# Mutating a nanobody against a galactitol transport protein

The target is the galactitol-specific phosphotransferase enzyme IIB component from Hyphomicrobiales.

Target sequence: MAKQKTVLFACGTGVATSTAVNAAVTEAMKSRGLTFNAMQCKATEVPSLADNVDLIVSTTPISASVTVPVIKGLAFLTGIGKDKALDDIEAELRK

Starting nanobody, numbered sequentially along the chain: QVQLVESGGGLVQPGRSLRLSCAASGYTVSIYDMAWYRQAPGKQRELVASIDVWDRITYADSVKGRFTISRDNGKNTVYLQMNSLKPEDTAVYYCNVGAKKYWGQGTQVTVSS

A model of the two together, with the target as the first chain:
Amino acid sequence: MAKQKTVLFACGTGVATSTAVNAAVTEAMKSRGLTFNAMQCKATEVPSLADNVDLIVSTTPISASVTVPVIKGLAFLTGIGKDKALDDIEAELRK
Amino acid sequence: QVQLVESGGGLVQPGRSLRLSCAASGYTVSIYDMAWYRQAPGKQRELVASIDVWDRITYADSVKGRFTISRDNGKNTVYLQMNSLKPEDTAVYYCNVGAKKYWGQGTQVTVSS
């Protein structure tokens, strides 16, 4: 059984930003024929969760280095760099 | 396959400059933390410089003001510009993907008069 990939959405102190980014990425990947499991957390929680996910999308810097790829999620709020961010996410999900 | 290939090393006189390159395949350098390490004979491998996904940079104290790490996402390559080289900089320099234990073969830098 092929396992679906897990994406961790992180932001500073509030959840509204990571929820908005999650919704935007979910919709964009659906139009590309992709789905994933979504998790959300605060950026400070990322180091403790990173080993259990395949990709991180964060609107704020992460305090510790992680071995999982990190996409800058602010692109989905500003629109700047959104196409590249979506292409990077798609490439990681298709691995 | 994932591969990191370092280049740009050589033998130079003190005070001169070198630019190291790390060409990555299998990793997109813009979405990983990247670092340069070095290892002199008989010494432990040590961090020289790192650059994270947000372009936050860290340097070893011994190289601050002389070395500059940078990233070219279009070429999927990380660089180390080494100015004002000293004999103490003599080492094999390695590219590393963040906290991963994945290393290239290294490139020799020798600074000698």
């Amino acid at each position: 059984m092929a396992k679906q990939k897990t994406v961790l959405f992180a932001c500073g102190t509030g959840v509204a930003t990571s929820t908005a980014v999650n919704a935007a990425v979910t919709e964009a990947m659906k139009s590309r024929g992709l789905t994933f499991n979504a998790m959300q957390c605060k950026a400070t929680e990322v180091p403790s969760l990173a080993d259990n996910v395949d990709l991180i999308v964060s609107t704020t810097p992460i305090s510790a280095s992680v071995t999982v790829p990190v996409i800058k999620g602010l692109a989905f709020l500003t629109g700047i760099g959104k196409d590249k961010a979506l292409d990077d996410i798609e490439a990681e999900l298709r691995k | 396959q994932v591969q990191l290939v370092e280049s740009g090393g050589g033998l130079v006189q003190p005070g001169r400059s070198l630019r190291l390159s790390c060409a990555a395949s299998g990793y997109t350098v813009s979405i990983y933390d990247m670092a340069w390490y070095r290892q002199a004979p008989g010494k432990q491998r040590e961090l020289v410089a790192s650059i994270d996904v947000w372009d936050r940079i860290t340097y070893a104290d011994s190289v601050k003001g002389r070395f500059t790490i940078s990233r070219d996402n279009g070429k999927n390559t990380v660089y180390l510009q080494m100015n004002s080289l000293k004999p103490e900089d003599t080492a094999v320099y390695y590219c590393n993907v963040g906290a991963k234990k994945y290393w290239g073969q290294g490139t020799q830098v020798t600074v000698s008069s």

All structures and mutation effects here come from computational prediction, not from measurement.

1. Do I31→Q and G98→L compromise predicted binding relative to the starting design? Yes, severely. The binder's I31, in CDR1, rests against the target's P69, I71, D88 and E92 and forms a backbone hydrogen bond with V70, while G98 in CDR3 makes no consistent contact. The variant has no reliable bound pose. Glutamine may suit the partly hydrophobic patch poorly, or leucine may crowd CDR3, but the two effects can't be separated.

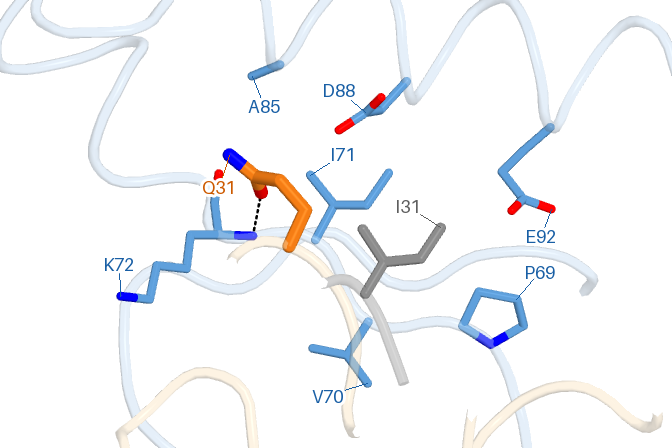
I31→Q near the target's P69, I71, D88 and E92, with the old side chain in gray, the new one in orange and target residues in blue. In every panel, a dashed line is a polar contact in that particular model; the text goes by what most predictions agree on, which may be fewer bonds.

2. Is the predicted effect of Y32→L on affinity enhancing, neutral or detrimental? Detrimental. Tyrosine and leucine at this CDR1 position both lie against the target's P69, so the contacts alone don't explain the drop. Aromatic rings often stack well on proline, and a branched side chain may be a poorer partner.

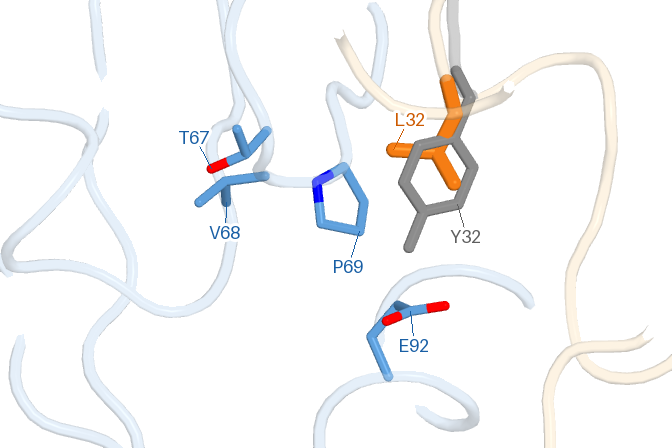
Y32→L beside the target's V68 and P69.

3. Is Y32→F expected to strengthen or weaken the complex? Neither. Phenylalanine keeps the contact with the target's P69 and also reaches V68. Together with the leucine result, this suggests that the ring matters and its hydroxyl is dispensable. The design keeps Y32.

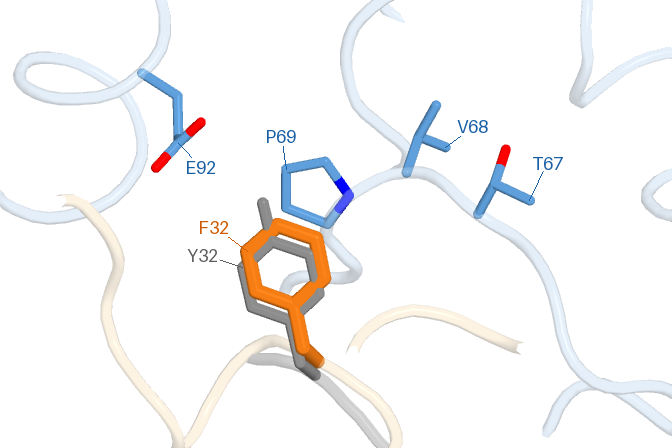
Y32→F beside the target's V68 and P69.

4. Would a variant with Y32→G and R56→Y improve predicted binding? No, it is a major setback, with no dependable pose. Glycine removes the ring that covers the target's P69, and tyrosine replaces the CDR2 arginine that hydrogen-bonds to the backbone of the target's I62. Either loss could be responsible.

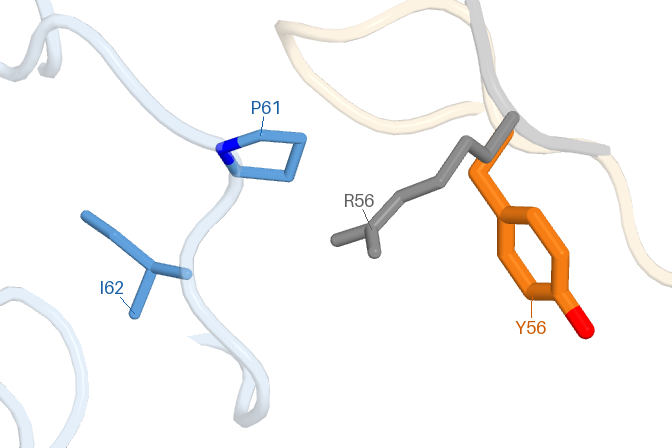
R56→Y near the target's P61 and I62, with the variant laid onto the earlier design's pose.

5. Do R56→W and A99→D hurt modelled binding? Yes, badly, and the prediction cannot place the binder with confidence. Tryptophan lacks the flexible, charged tip that arginine offers the target's I62 backbone. Aspartate puts a charge where A99, in CDR3, sits against the target's S65. Neither mutation can be blamed individually.

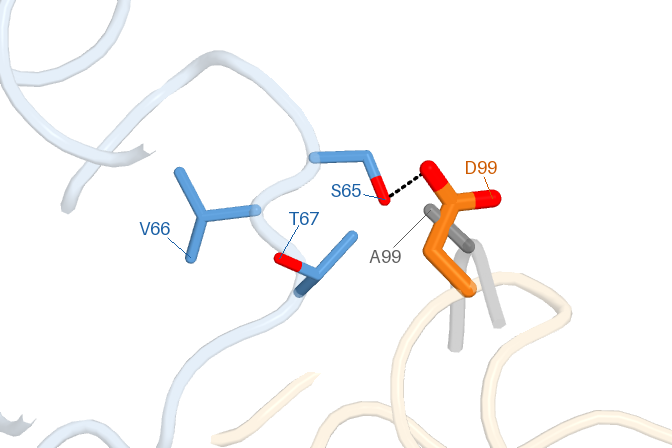
A99→D near the target's S65, V66 and T67.

6. How should we classify D33→P for predicted affinity? Neutral. The binder's D33, in CDR1, hydrogen-bonds to the target's S65, whereas proline only grazes A64 and V66. The binder's V53 also loses touch with the target's V70. Neither contact seems essential, though proline's rigidity might offset their loss. D33 stays.

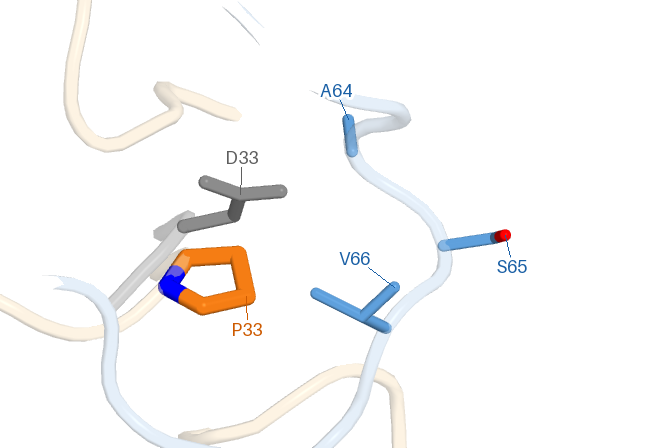
D33→P beside the target's A64, S65 and V66.

7. Do Y32→V and R56→K strengthen or weaken the modelled complex? They weaken it. Valine still touches the target's P69, but without a ring, like the earlier leucine. Lysine keeps arginine's positive charge yet loses the hydrogen bond to the target's I62 and finds no lasting replacement. Charge alone appears insufficient to hold that contact, although its share of the decline is unknown.

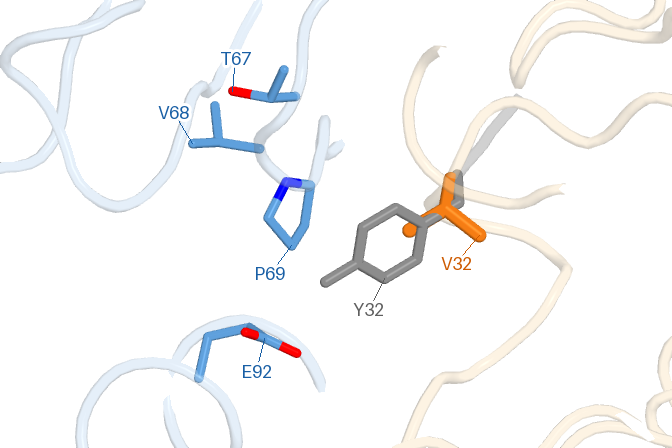
Y32→V beside the target's V68 and P69.

8. Would switching to Y32→V with W54→E give a better predicted binder? No, a much poorer one, with no convincing pose. W54, in CDR2, spreads across the target's S58, T60, P61 and K72. Glutamate could in principle pair with that lysine, but it cannot supply a broad, flat surface. The previous variant held a pose with V32, which makes W54→E the likelier cause of the collapse.

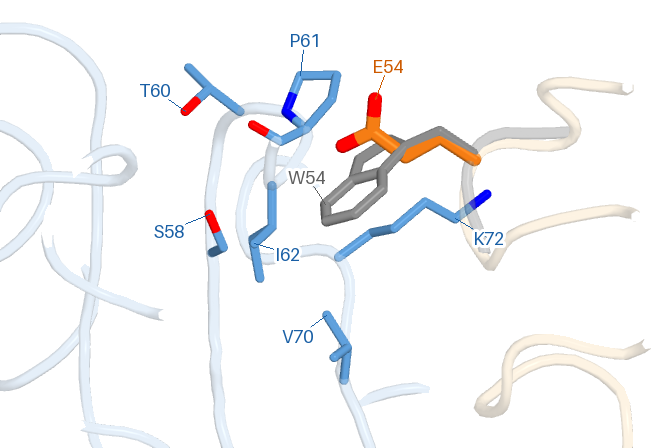
W54→E near the target's S58, T60, P61 and K72, with the variant laid onto the earlier design's pose.

9. Does I31→H compromise predicted binding? No, it improves it. Histidine preserves isoleucine's contacts with the target's P69, I71, D88 and E92, along with the backbone bond to V70, and adds a hydrogen bond to E92. The site is part hydrophobic and part acidic, so a ring that both packs and donates a hydrogen bond plausibly serves both parts. This variant becomes the best design so far, and H31 is carried forward.

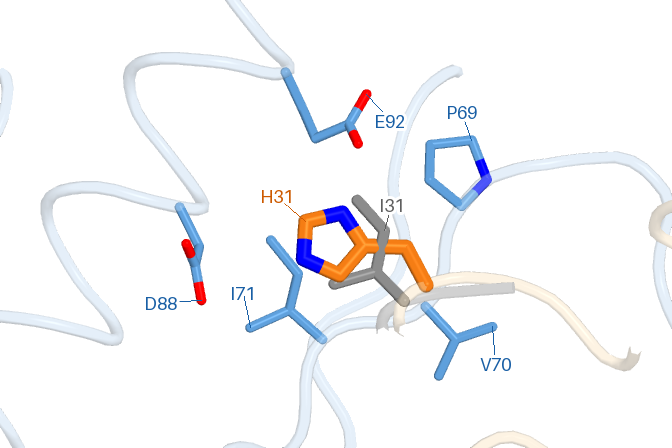
I31→H among the target's P69, V70, I71, D88 and E92.

10. Does W54→V count as enhancing, neutral or detrimental for computed affinity? Strongly detrimental. In the best design so far, W54 covers the target's S58, T60, P61, I62, V70 and K72, and with valine no credible pose emerges. This single mutation shows how much the model depends on the tryptophan. Valine is hydrophobic too, but probably far too small to span the patch.

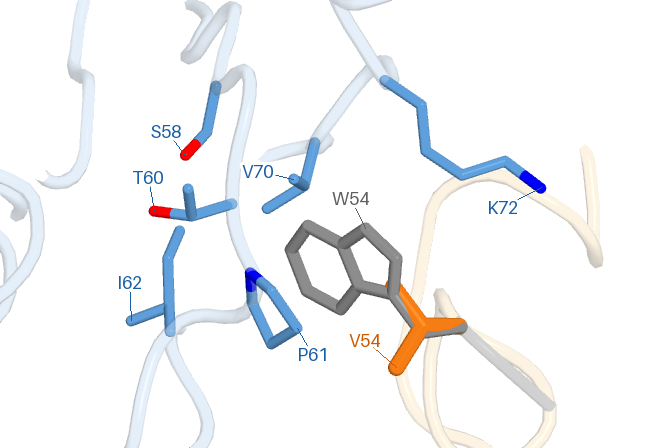
W54→V near the target's S58, T60, P61, I62, V70 and K72, with the variant laid onto the earlier design's pose.

11. Does V53→S make the predicted complex stronger or weaker? Much weaker. The binder's V53, in CDR2, nestles against the target's V70 and K72, and the serine variant has no settled pose. A smaller, polar side chain likely makes a poor partner for valine and the hydrocarbon stem of lysine. It may also give the neighbouring W54 less support.

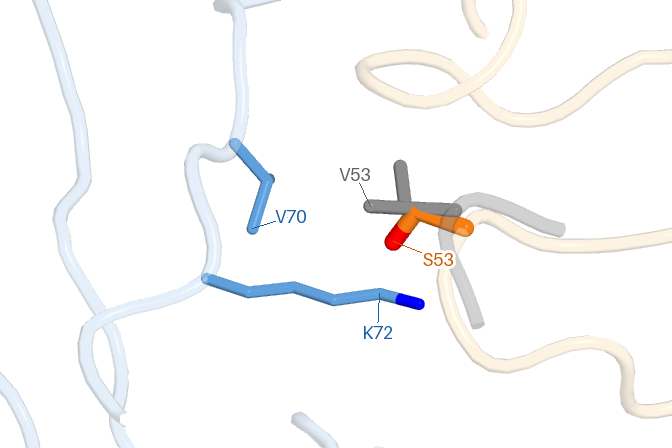
V53→S beside the target's V70 and K72.

12. Would adopting G26→Y and T28→Y improve on the best design so far? No, it is a large predicted setback. Both CDR1 positions face the target's last residue, K95, which G26 brushes and T28 holds with a hydrogen bond. With two tyrosines, the pose becomes unreliable. Losing the threonine's bond or crowding the loop could each explain this.

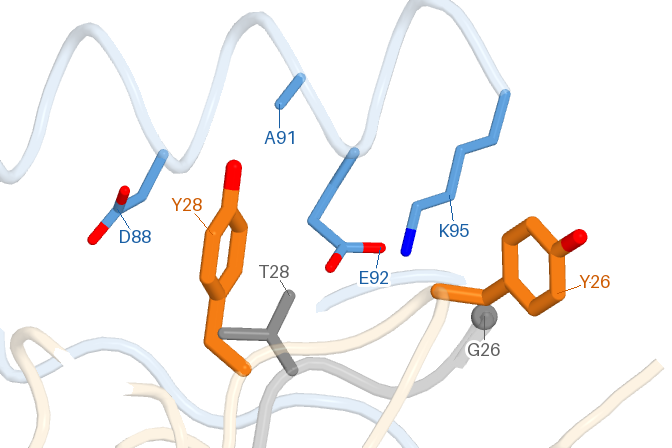
G26→Y and T28→Y near the target's D88, A91, E92 and K95.

13. Are Y27→M and G98→F predicted to compromise binding? Yes, heavily, leaving no trustworthy pose. The binder's Y27, in CDR1, has no regular target contact, and G98 only skims the target's V66 and T67. Methionine may disturb the loop, or phenylalanine may not fit. Both bulky replacements of G98 have fared badly, but each came with a second mutation.

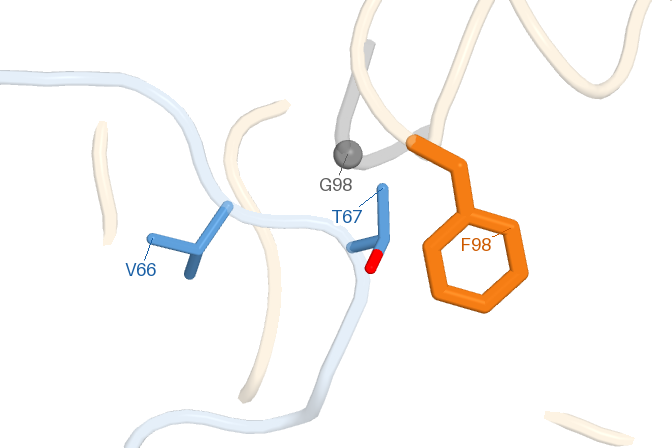
G98→F near the target's V66 and T67.

14. Are G26→Y and A99→E together enhancing, neutral or detrimental for predicted affinity? Enhancing. Where glycine scarcely reached the target's K95, Y26 lies against it and makes a backbone hydrogen bond to it. E99 keeps alanine's contact with the target's S65 and adds a hydrogen bond, as suits a carboxylate beside a hydroxyl. Either mutation or both could supply the gain, and both are carried forward in the new best design so far. Since Y26 is accommodated here, suspicion for variant 12 shifts toward T28→Y.

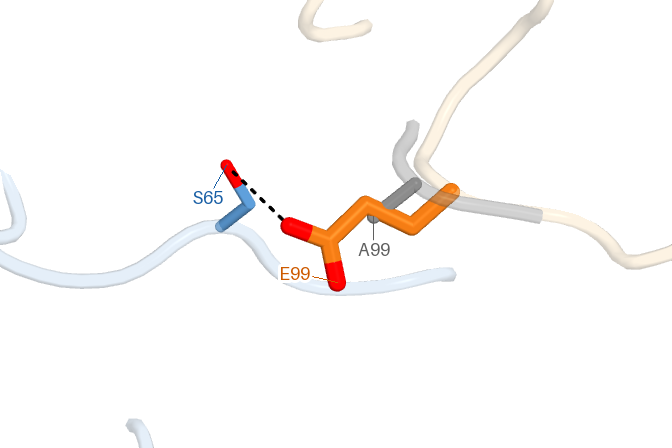
A99→E beside the target's S65.

15. Should we expect Y27→G to strengthen or weaken the complex? To weaken it greatly. Tyrosine and glycine here both make only glancing contact with the target's K95, but the interface shifts around them. The binder's Y26 loses its hold on K95, and R56 loses its bond to the target's I62. New contacts from the binder's Y32, K101 and Y102 to the target's T67 do not compensate. Y27 probably braces CDR1, so a residue can matter while hardly meeting the target.

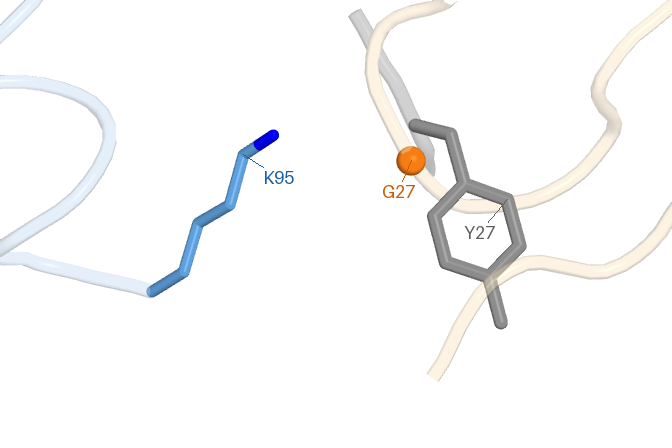
Y27→G near the target's K95.

16. Would trading the best design so far for W54→F with R56→F improve modelled binding? No, it is a big step back. F54 still contacts the target's S58, T60, P61 and K72, but the smaller ring misses I62 and V70. F56 loses the hydrogen bond to the I62 backbone and has no stable contact. CDR2 thus gives up both of its links to I62, though the cost can't be divided between the mutations.

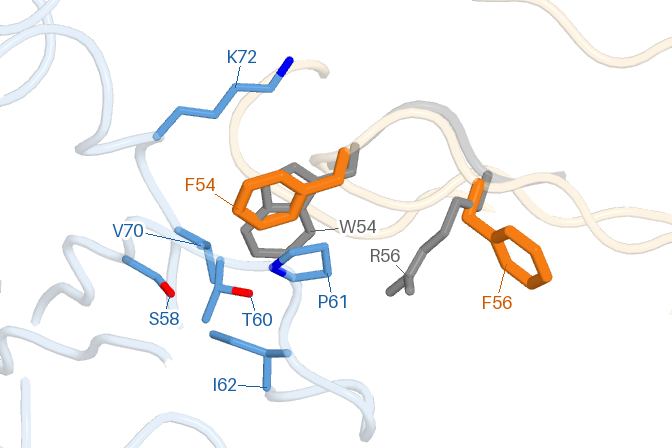
W54→F and R56→F near the target's S58, T60, P61, I62, V70 and K72.

The best design overall is variant 14, which carries G26→Y, I31→H and A99→E. It is predicted to bind far better than the starting nanobody, with moderate confidence in the modelled interface.

Final sequence: QVQLVESGGGLVQPGRSLRLSCAASYYTVSHYDMAWYRQAPGKQRELVASIDVWDRITYADSVKGRFTISRDNGKNTVYLQMNSLKPEDTAVYYCNVGEKKYWGQGTQVTVSS

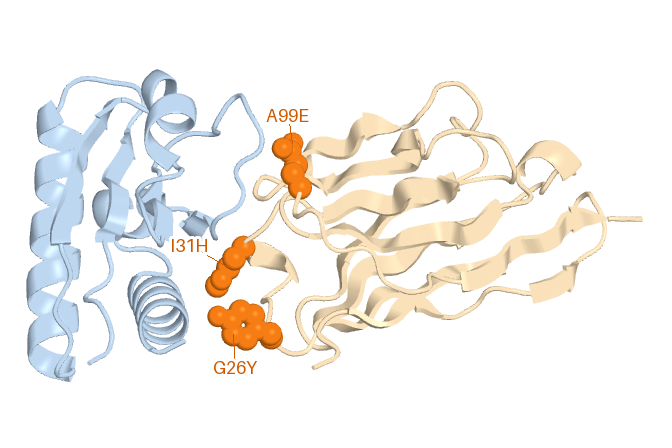
The final complex, with the target in pale blue, the binder in pale orange and side chains that differ from the start as orange spheres.

For this target, the predictions favor an interface built on CDR1 and CDR2. In CDR2, that means a broad tryptophan at 54 over the target's S58, T60, P61, I62, V70 and K72, with a hydrophobic valine at 53 beside it. Arginine at 56 reaches the target's I62 backbone, though its replacements were only tested in pairs. In CDR1, they favor histidine at 31, which packs and hydrogen-bonds to the target's E92, and an aromatic ring at 32 against P69. At the edges, Y26 against the target's K95 and E99 bonded to S65 are favored as a pair, while position 33 accepts aspartate or proline.

The predictions argue against shrinking W54, putting serine at 53, replacing the ring at 32 with an aliphatic side chain, or stripping away the apparent support of Y27. With less certainty, they also discourage bulky residues at 28 and 98.